The target is a DUF6894 domain-containing protein from Sphingopyxis. Its binding site combines a helical surface, neighbouring strands and loops rich in acidic residues. The binder is a nanobody, numbered sequentially along its chain rather than by an antibody convention. All structures and binding effects described here are computed, not measured.

Target sequence: MPRFFFHLFDGAEEIDAQGSELDDDASALREAIRFGGGLLRDDPDMLVRDQGLRINVTDESGELNCALIVQIVDAKWRPPPGG

Starting nanobody: QVQLQESGGGLVQPGGSLRLSCAASGFTLDDGFMYWVRQAPEKGLEWVSTIRLSTGRTYYKDSVKGRFTVSRDNAKNTLYLQMNSLKPEDAAQYYCAKPKSLASFGGDFDDEYFYRGQGTQVTVSS

Predicted structure:
């Protein structure tokens, strides 16, 4: 089975050194979504504290397979006062 | 070699307290996730709490919130579970767990995907 690596970036950095053997690219994508969803369920403040959430899924060669990106867009943001 | 050794279990009365220890070797308590899980007789493994080691943030099953606290001592490479106001339903074999891969989040805590120790028994007399 192919091996995929799930790296987490949310202000802190967690590099997946061991990886997981999964059937295919579709399985890796579902696992990335499950992983990210679980983190957000357990710690919804994660997106507010930092620059959002990014999970990069790579193969054994280090090639990017896919990425899950979740961000909060603040519609009420305004530029800081001049100066 | 990742190894985990739980200790500190015992017999307590309802309302009592225990502090469990999880001595870790083969890795440092500085990144990734660790879990406390428990297993009562004839039941599956039940998630109790999580710590994200890089940030120190902790998360708890609703039924133990306010009663249980996870902490760690990096100098001793040891994770702790402080259990207060113990109830008969808290009686179980307790394990600390480390996922073998970062994406081994939540779920079954199956030995295929997690390192665990032998566990430590908590008994609450009725």
């Amino acid at each position: 089975m192919p091996r995929f690596f799930f790296h987490l970036f949310d202000g802190a950095e967690e590099i997946d050194a061991q990886g997981s053997e999964l059937d295919d690219d579709a399985s890796a994508l579902r696992e990335a979504i499950r992983f990210g969803g679980g983190l957000l369920r357990d710690d919804p403040d994660m997106l507010v504290r930092d620059q959002g959430l990014r999970i990069n899924v790579t193969d054994e060669s280090g090639e990017l397979n896919c990425a899950l990106i979740v961000q909060i867009v603040d519609a009420k943001w305004r530029p800081p006062p001049g100066g | 070699q990742v190894q985990l050794q739980e200790s500190g279990g015992g017999l307590v009365q309802p309302g009592g307290s225990l502090r469990l220890s999880c001595a870790a070797s083969g890795f440092t308590l500085d990144d990734g996730f660790m879990y406390w899980v428990r297993q009562a007789p004839e039941k599956g493994l039940e998630w109790v709490s999580t710590i994200r080691l890089s940030t120190g943030r902790t998360y708890y099953k609703d039924s133990v919130k306010g009663r249980f606290t996870v902490s760690r001592d990096n100098a001793k490479n040891t994770l702790y579970l402080q259990m207060n106001s113990l109830k008969p339903e808290d009686a179980a074999q307790y394990y600390c767990a480390k996922p073998k891969s970062l994406a081994s989040f939540g779920g079954d805590f199956d030995d295929e995907y997690f390192y665990r120790g032998q566990g430590t028994q908590v008994t609450v007399s009725s």

Each candidate mutates the incumbent, the best nanobody so far, and is compared with it.

## Candidate 1: F105Y

Phe105, in the binder's CDR3 loop, rests against target helix residues Gly38 and Leu39. With F105Y included, the binder is predicted to outbind the starting design by a wide margin.

Tyr105 keeps those contacts, adds packing against target Phe35 and Asp42, and forms a hydrogen bond to Asp42 and a backbone hydrogen bond to target Arg34. Its hydroxyl plausibly suits the acidic edge of this hydrophobic patch. F105Y is carried forward.

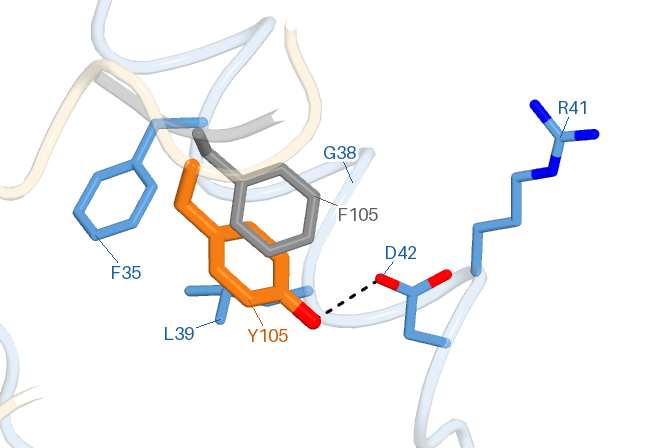
F105Y beside target Phe35, Gly38, Leu39, Arg41 and Asp42, with the old side chain gray, the new one orange and target residues blue. Each close-up shows one of several predicted models, with close polar atoms joined by dashes; the text counts only contacts that most of the models share.

## Candidate 2: F33I/R52G

In CDR1, Phe33 touches target Leu8 and Leu39, while Arg52 in CDR2 forms salt bridges with target Asp10 and Glu14. Predicted affinity for F33I/R52G is sharply down.

No reliable pose emerges. Lost aromatic packing, lost charge pairing or both could be responsible.

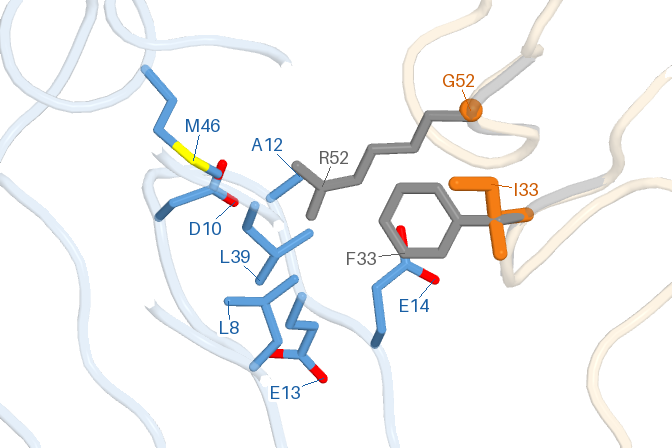
F33I/R52G laid onto the incumbent's pose, near target Leu8, Asp10, Glu14 and Leu39.

## Candidate 3: S104G

Ser104 in CDR3 only grazes target Arg34. S104G probably leaves the modelled binder holding the target less tightly.

Gly104 makes no lasting contact, although binder Trp47 now meets target Asp42. The contacts do not explain the decline; glycine may make the loop too flexible.

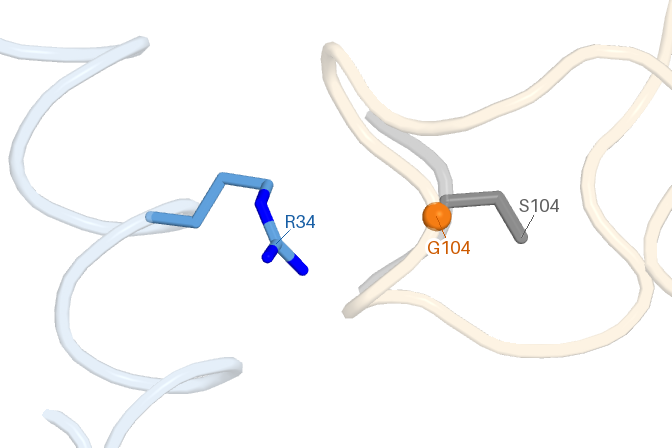
S104G beside target Arg34.

## Candidate 4: G32K

Gly32 in CDR1 makes a backbone hydrogen bond to target Glu14. The G32K variant's predicted affinity sinks below the incumbent's.

Lys32 bonds instead to the backbone of target Ile15. Despite the acidic surroundings it finds no salt bridge, and its bulk may disturb the close approach that glycine allows.

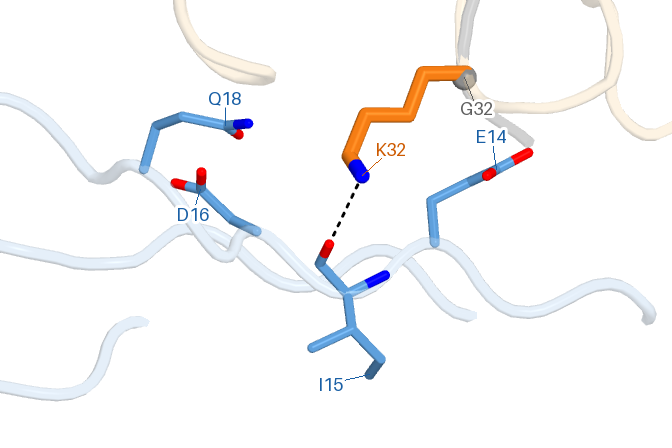
G32K beside target Glu14, Ile15, Asp16 and Gln18.

## Candidate 5: Y59D/A103V

Tyr59 in CDR2 lies against target Asp43 and hydrogen-bonds to it. Ala103 in CDR3 touches target Phe6 and Glu31, with a backbone hydrogen bond to Arg34. Y59D/A103V is expected to compromise affinity.

Asp59 merely brushes target Asp42, while Val103 adds target Phe35 but loses the backbone bond. A short acid seems ill suited to this acidic patch, though either mutation could cause the loss.

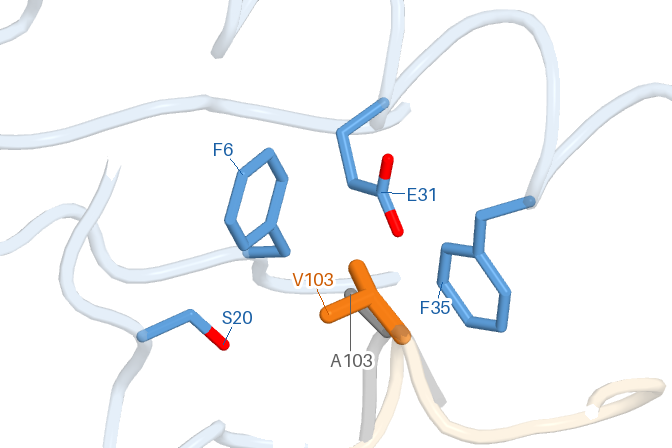
A103V among target Phe6, Ser20, Glu31 and Phe35.

## Candidate 6: L102K

Leu102 in CDR3 nestles against target Glu14, Asp16 and Phe35. Engineered into the incumbent, L102K is predicted to loosen binding greatly.

The variant cannot be placed with confidence. Possibly the cost of partly burying a charge beside target Phe35 outweighs any attraction to the nearby acids.

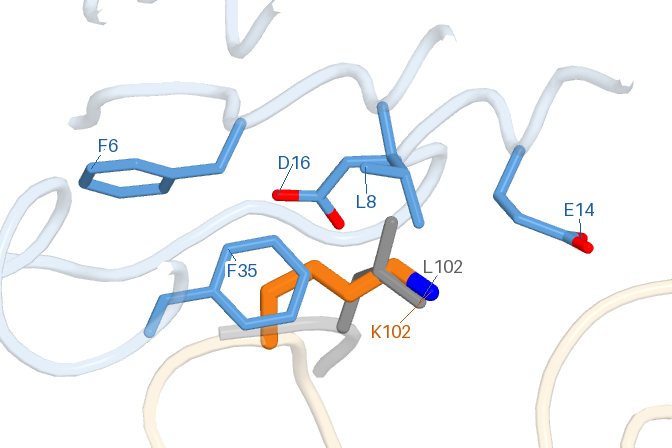
L102K laid onto the incumbent's pose, among target Phe6, Leu8, Glu14, Asp16 and Phe35.

## Candidate 7: A103Y/Y105W

Binder Ala103 sits against target Phe6 and Glu31, and binder Tyr105 lies along the target helix from Arg34 to Asp42. With A103Y/Y105W included, the binder is expected to fall far short of the incumbent.

The resulting pose is uncertain. Crowding is plausible because both side chains grow, but neither can be blamed separately.

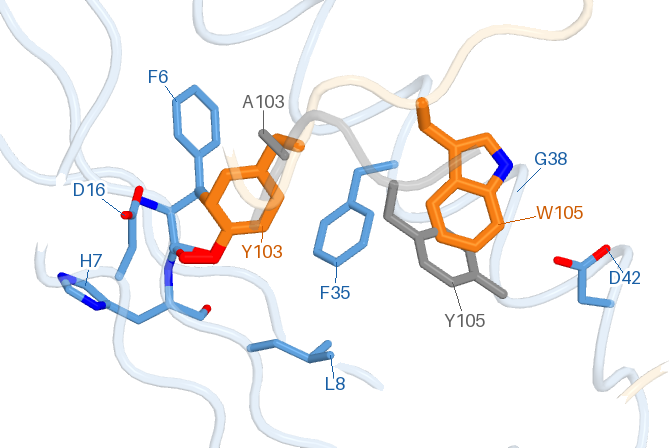
A103Y/Y105W with target residues including Phe6, Leu8, Phe35 and Asp42.

## Candidate 8: L102N

Binder Leu102, which contacts target Glu14, Asp16 and Phe35, becomes a neutral amide. Computed affinity for L102N is essentially flat.

Asn102 hydrogen-bonds to the target backbone at Phe6 and Glu14 and fits against Phe6, Asp16 and Phe35. Binder Phe33 gains contacts with target Glu14 and Phe35, and binder Tyr115 bonds to target Gln18. Taken with the lysine result, this suggests that modest size and neutrality matter more here than hydrophobicity. The incumbent keeps leucine.

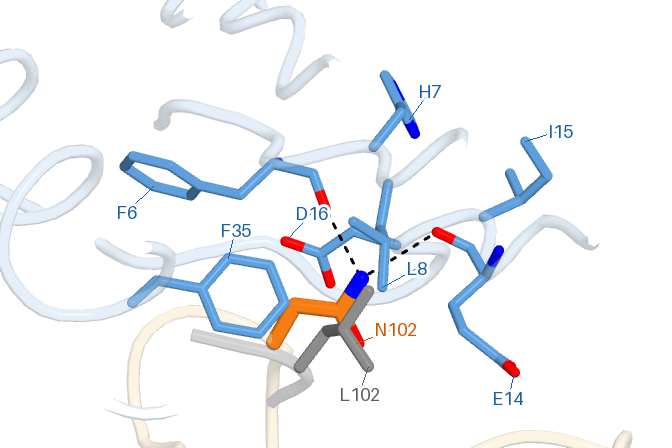
L102N with target residues including Phe6, Glu14, Asp16 and Phe35.

## Candidate 9: Y105S

Binder Tyr105 covers target Phe35, Gly38 and Leu39 and bonds to Arg34 and Asp42. Y105S probably leaves the modelled complex more weakly bound.

Ser105 retains only the contact with target Phe35. A hydroxyl apparently needs the ring to carry it within reach of target Asp42.

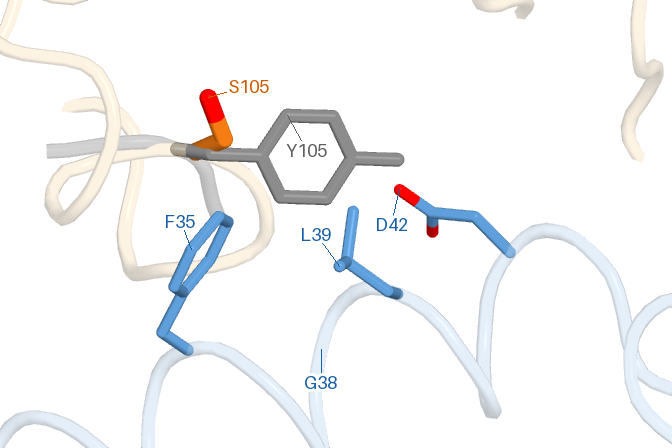
Y105S beside target Phe35, Gly38, Leu39 and Asp42.

## Candidate 10: D31E

Asp31 in CDR1 lies near the similarly charged target Glu14. The D31E variant's predicted affinity stays about level with the incumbent's.

The new glutamate skims target Glu14, and binder Leu102 gains a backbone hydrogen bond to target Asp16. Keeping the same charge at a lightly engaged position seems to change little. Aspartate is retained.

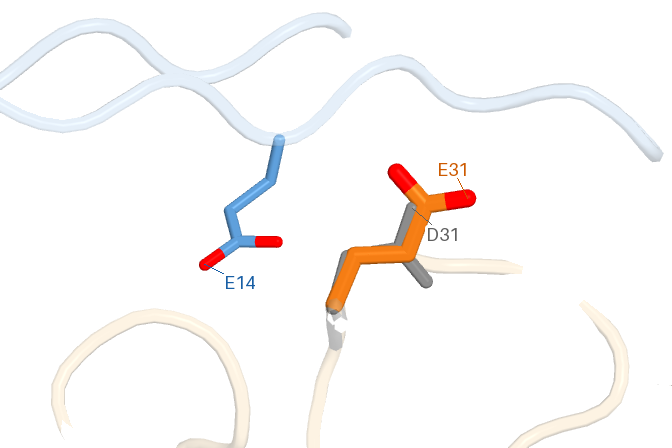
D31E beside target Glu14.

## Candidate 11: R52V/Y105V

Binder Arg52 pairs with target Asp10 and Glu14, while binder Tyr105 spans the target helix. R52V/Y105V is predicted to compromise affinity severely.

No dependable pose is found. Valine can reproduce neither the salt bridges nor the ring's reach, so both mutations may contribute.

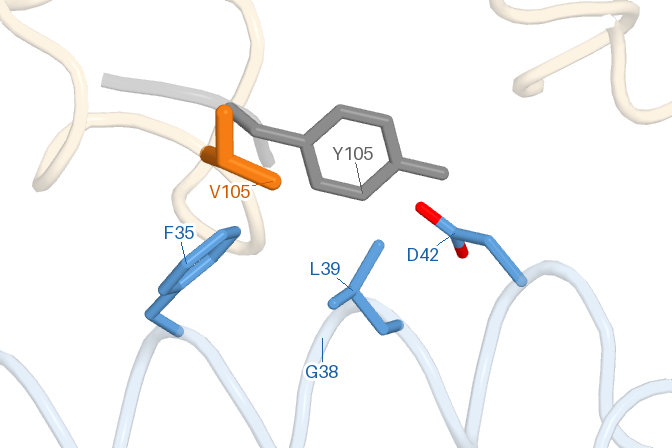
Y105V with target Phe35, Gly38, Leu39 and Asp42.

## Candidate 12: S104D

Binder Ser104 has only a glancing contact with target Arg34. Engineered into the incumbent, S104D is predicted to tighten binding.

Asp104 sits near target Glu31, a like charge, so the contacts do not explain the gain. Aspartate might steady the loop where glycine would loosen it, or feel a distant attraction to target Arg34. S104D joins F105Y in the incumbent.

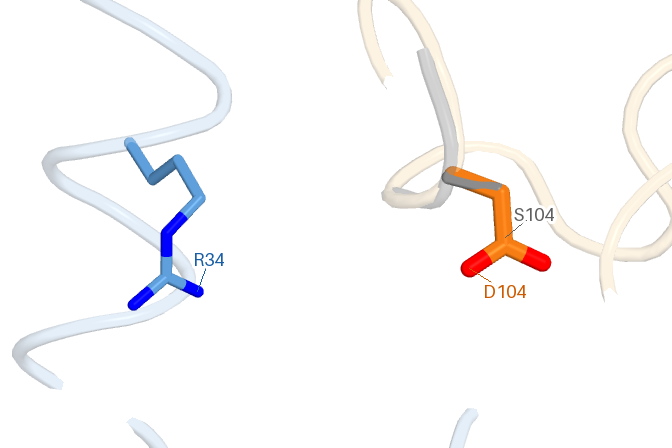
S104D beside target Arg34.

## Candidate 13: R57Q

Arg57 in CDR2 leans against target Arg49 despite their shared charge. With R57Q included, the binder is expected to underperform the incumbent.

Gln57 scarcely reaches target Asp43 and Arg49. Arginines can stack, and here that packing may be worth more than relief from repulsion.

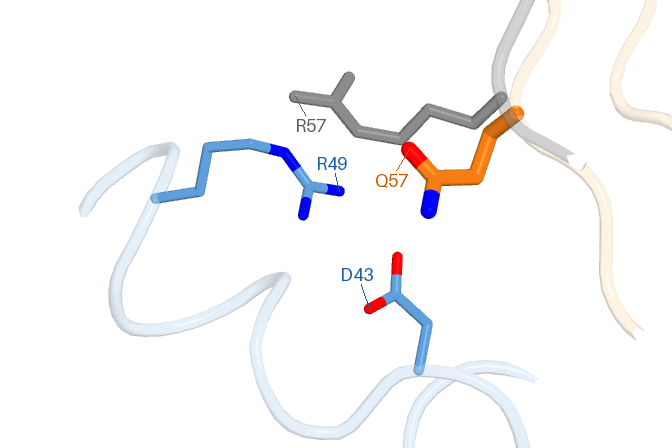
R57Q beside target Asp43 and Arg49.

## Candidate 14: D31S/G107R

Binder Asp31 now only grazes target Glu14, and Gly107 in CDR3 has no stable target contact. Predicted affinity for D31S/G107R is up.

Ser31 remains marginal, whereas Arg107 forms a salt bridge with target Glu31 and lies against the like-charged target Arg34. Binder Ala103 and Tyr105 regain backbone hydrogen bonds to that arginine, though Tyr105 loses its packing against target Asp42. Arg107 looks the likelier contributor, but neither mutation is tested alone. Both are carried forward.

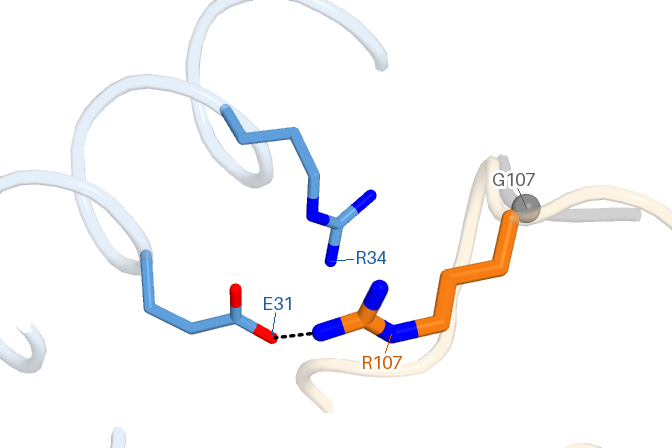
G107R beside target Glu31 and Arg34.

## Candidate 15: Y105L

Binder Tyr105 touches target Phe35 and Leu39 and bonds to Arg34 and Asp42. Y105L probably leaves the modelled binder gripping far less tightly.

Leu105 keeps the hydrophobic contacts but loses the hydrogen bonds, and binder Phe33 shifts from target Leu39 to Glu14. As with phenylalanine, nonpolar packing alone appears a poor substitute for tyrosine.

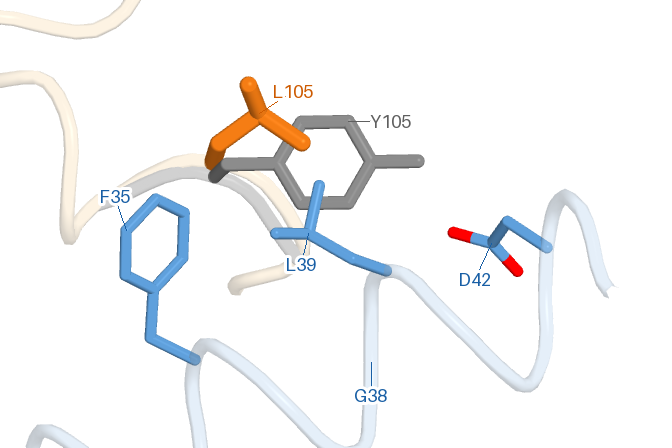
Y105L beside target Phe35, Gly38, Leu39 and Asp42.

## Candidate 16: R52H/S54G

In CDR2, Arg52 forms salt bridges with target Asp10 and Glu14, and Ser54 hydrogen-bonds to the same glutamate. The R52H/S54G variant's computed affinity falls below the incumbent's.

His52 hydrogen-bonds to both acids, and Gly54 makes a backbone hydrogen bond to target Glu14. Binder Tyr105 also recovers its packing against target Asp42. Hydrogen bonds may only partly replace salt bridges, although losing the serine could matter too.

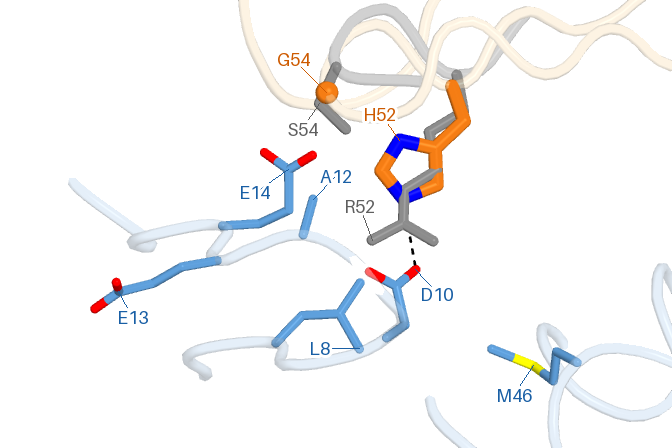
R52H/S54G with target residues including Leu8, Asp10 and Glu14.

## Candidate 17: R107E

Binder Arg107 pairs with target Glu31 and rests against target Arg34. R107E is predicted to compromise affinity greatly.

Glu107 forms a salt bridge with target Arg41 instead. That pairing apparently cannot replace the lost contacts, and repulsion from target Glu31 may add to the cost. Arginine stays.

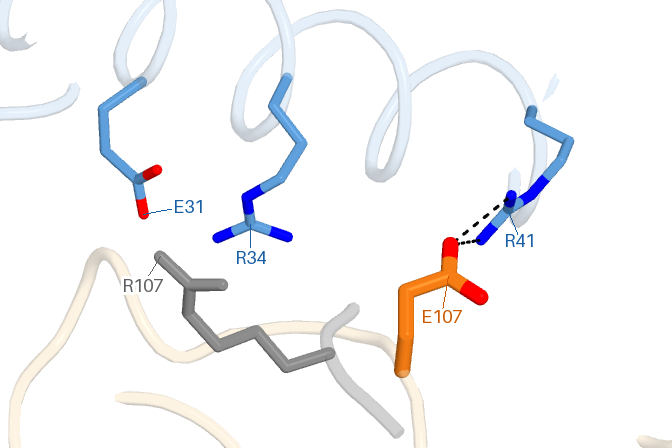
R107E among target Glu31, Arg34 and Arg41.

## What the target wants

The best design overall is candidate 14, which carries D31S/S104D/F105Y/G107R. Its interface is modelled with confidence, and it is predicted to bind far better than the starting nanobody.

Final sequence: QVQLQESGGGLVQPGGSLRLSCAASGFTLDSGFMYWVRQAPEKGLEWVSTIRLSTGRTYYKDSVKGRFTVSRDNAKNTLYLQMNSLKPEDAAQYYCAKPKSLADYGRDFDDEYFYRGQGTQVTVSS

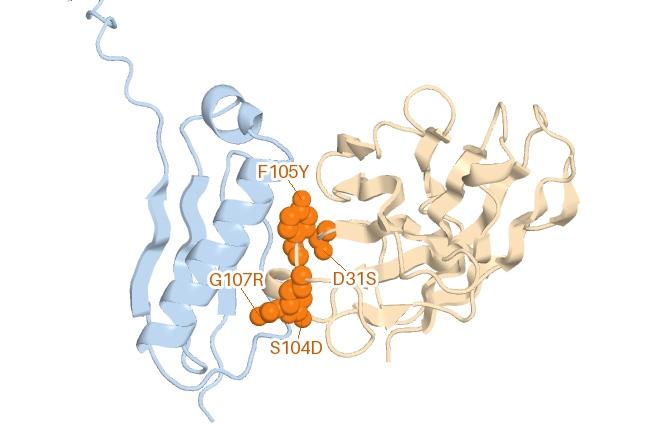
The final complex, with the target pale blue, the binder pale orange and side chains that differ from the start as orange spheres.

Along the target helix, the predictions favor tyrosine at binder position 105, combining ring packing with a hydrogen bond to target Asp42. They also favor arginine at 107, opposite target Glu31, and, for less clear reasons, aspartate at 104. Position 102 accepts a neutral, medium-sized residue, either leucine or asparagine.

In the other binder loops, they favor Gly32 beside target Glu14 and Arg57 against target Arg49, while position 31 appears tolerant. Paired mutations give less direct support for keeping binder Arg52, Ser54 and Tyr59 against the target's acids, and Phe33 and a small Ala103 against its hydrophobic residues.

The predictions disfavor lysine at binder positions 32 and 102, glycine at 104, smaller replacements for tyrosine at 105, and glutamate at 107. Although the site is acidic, added positive charge appears useful only where it has room and can reach a partner.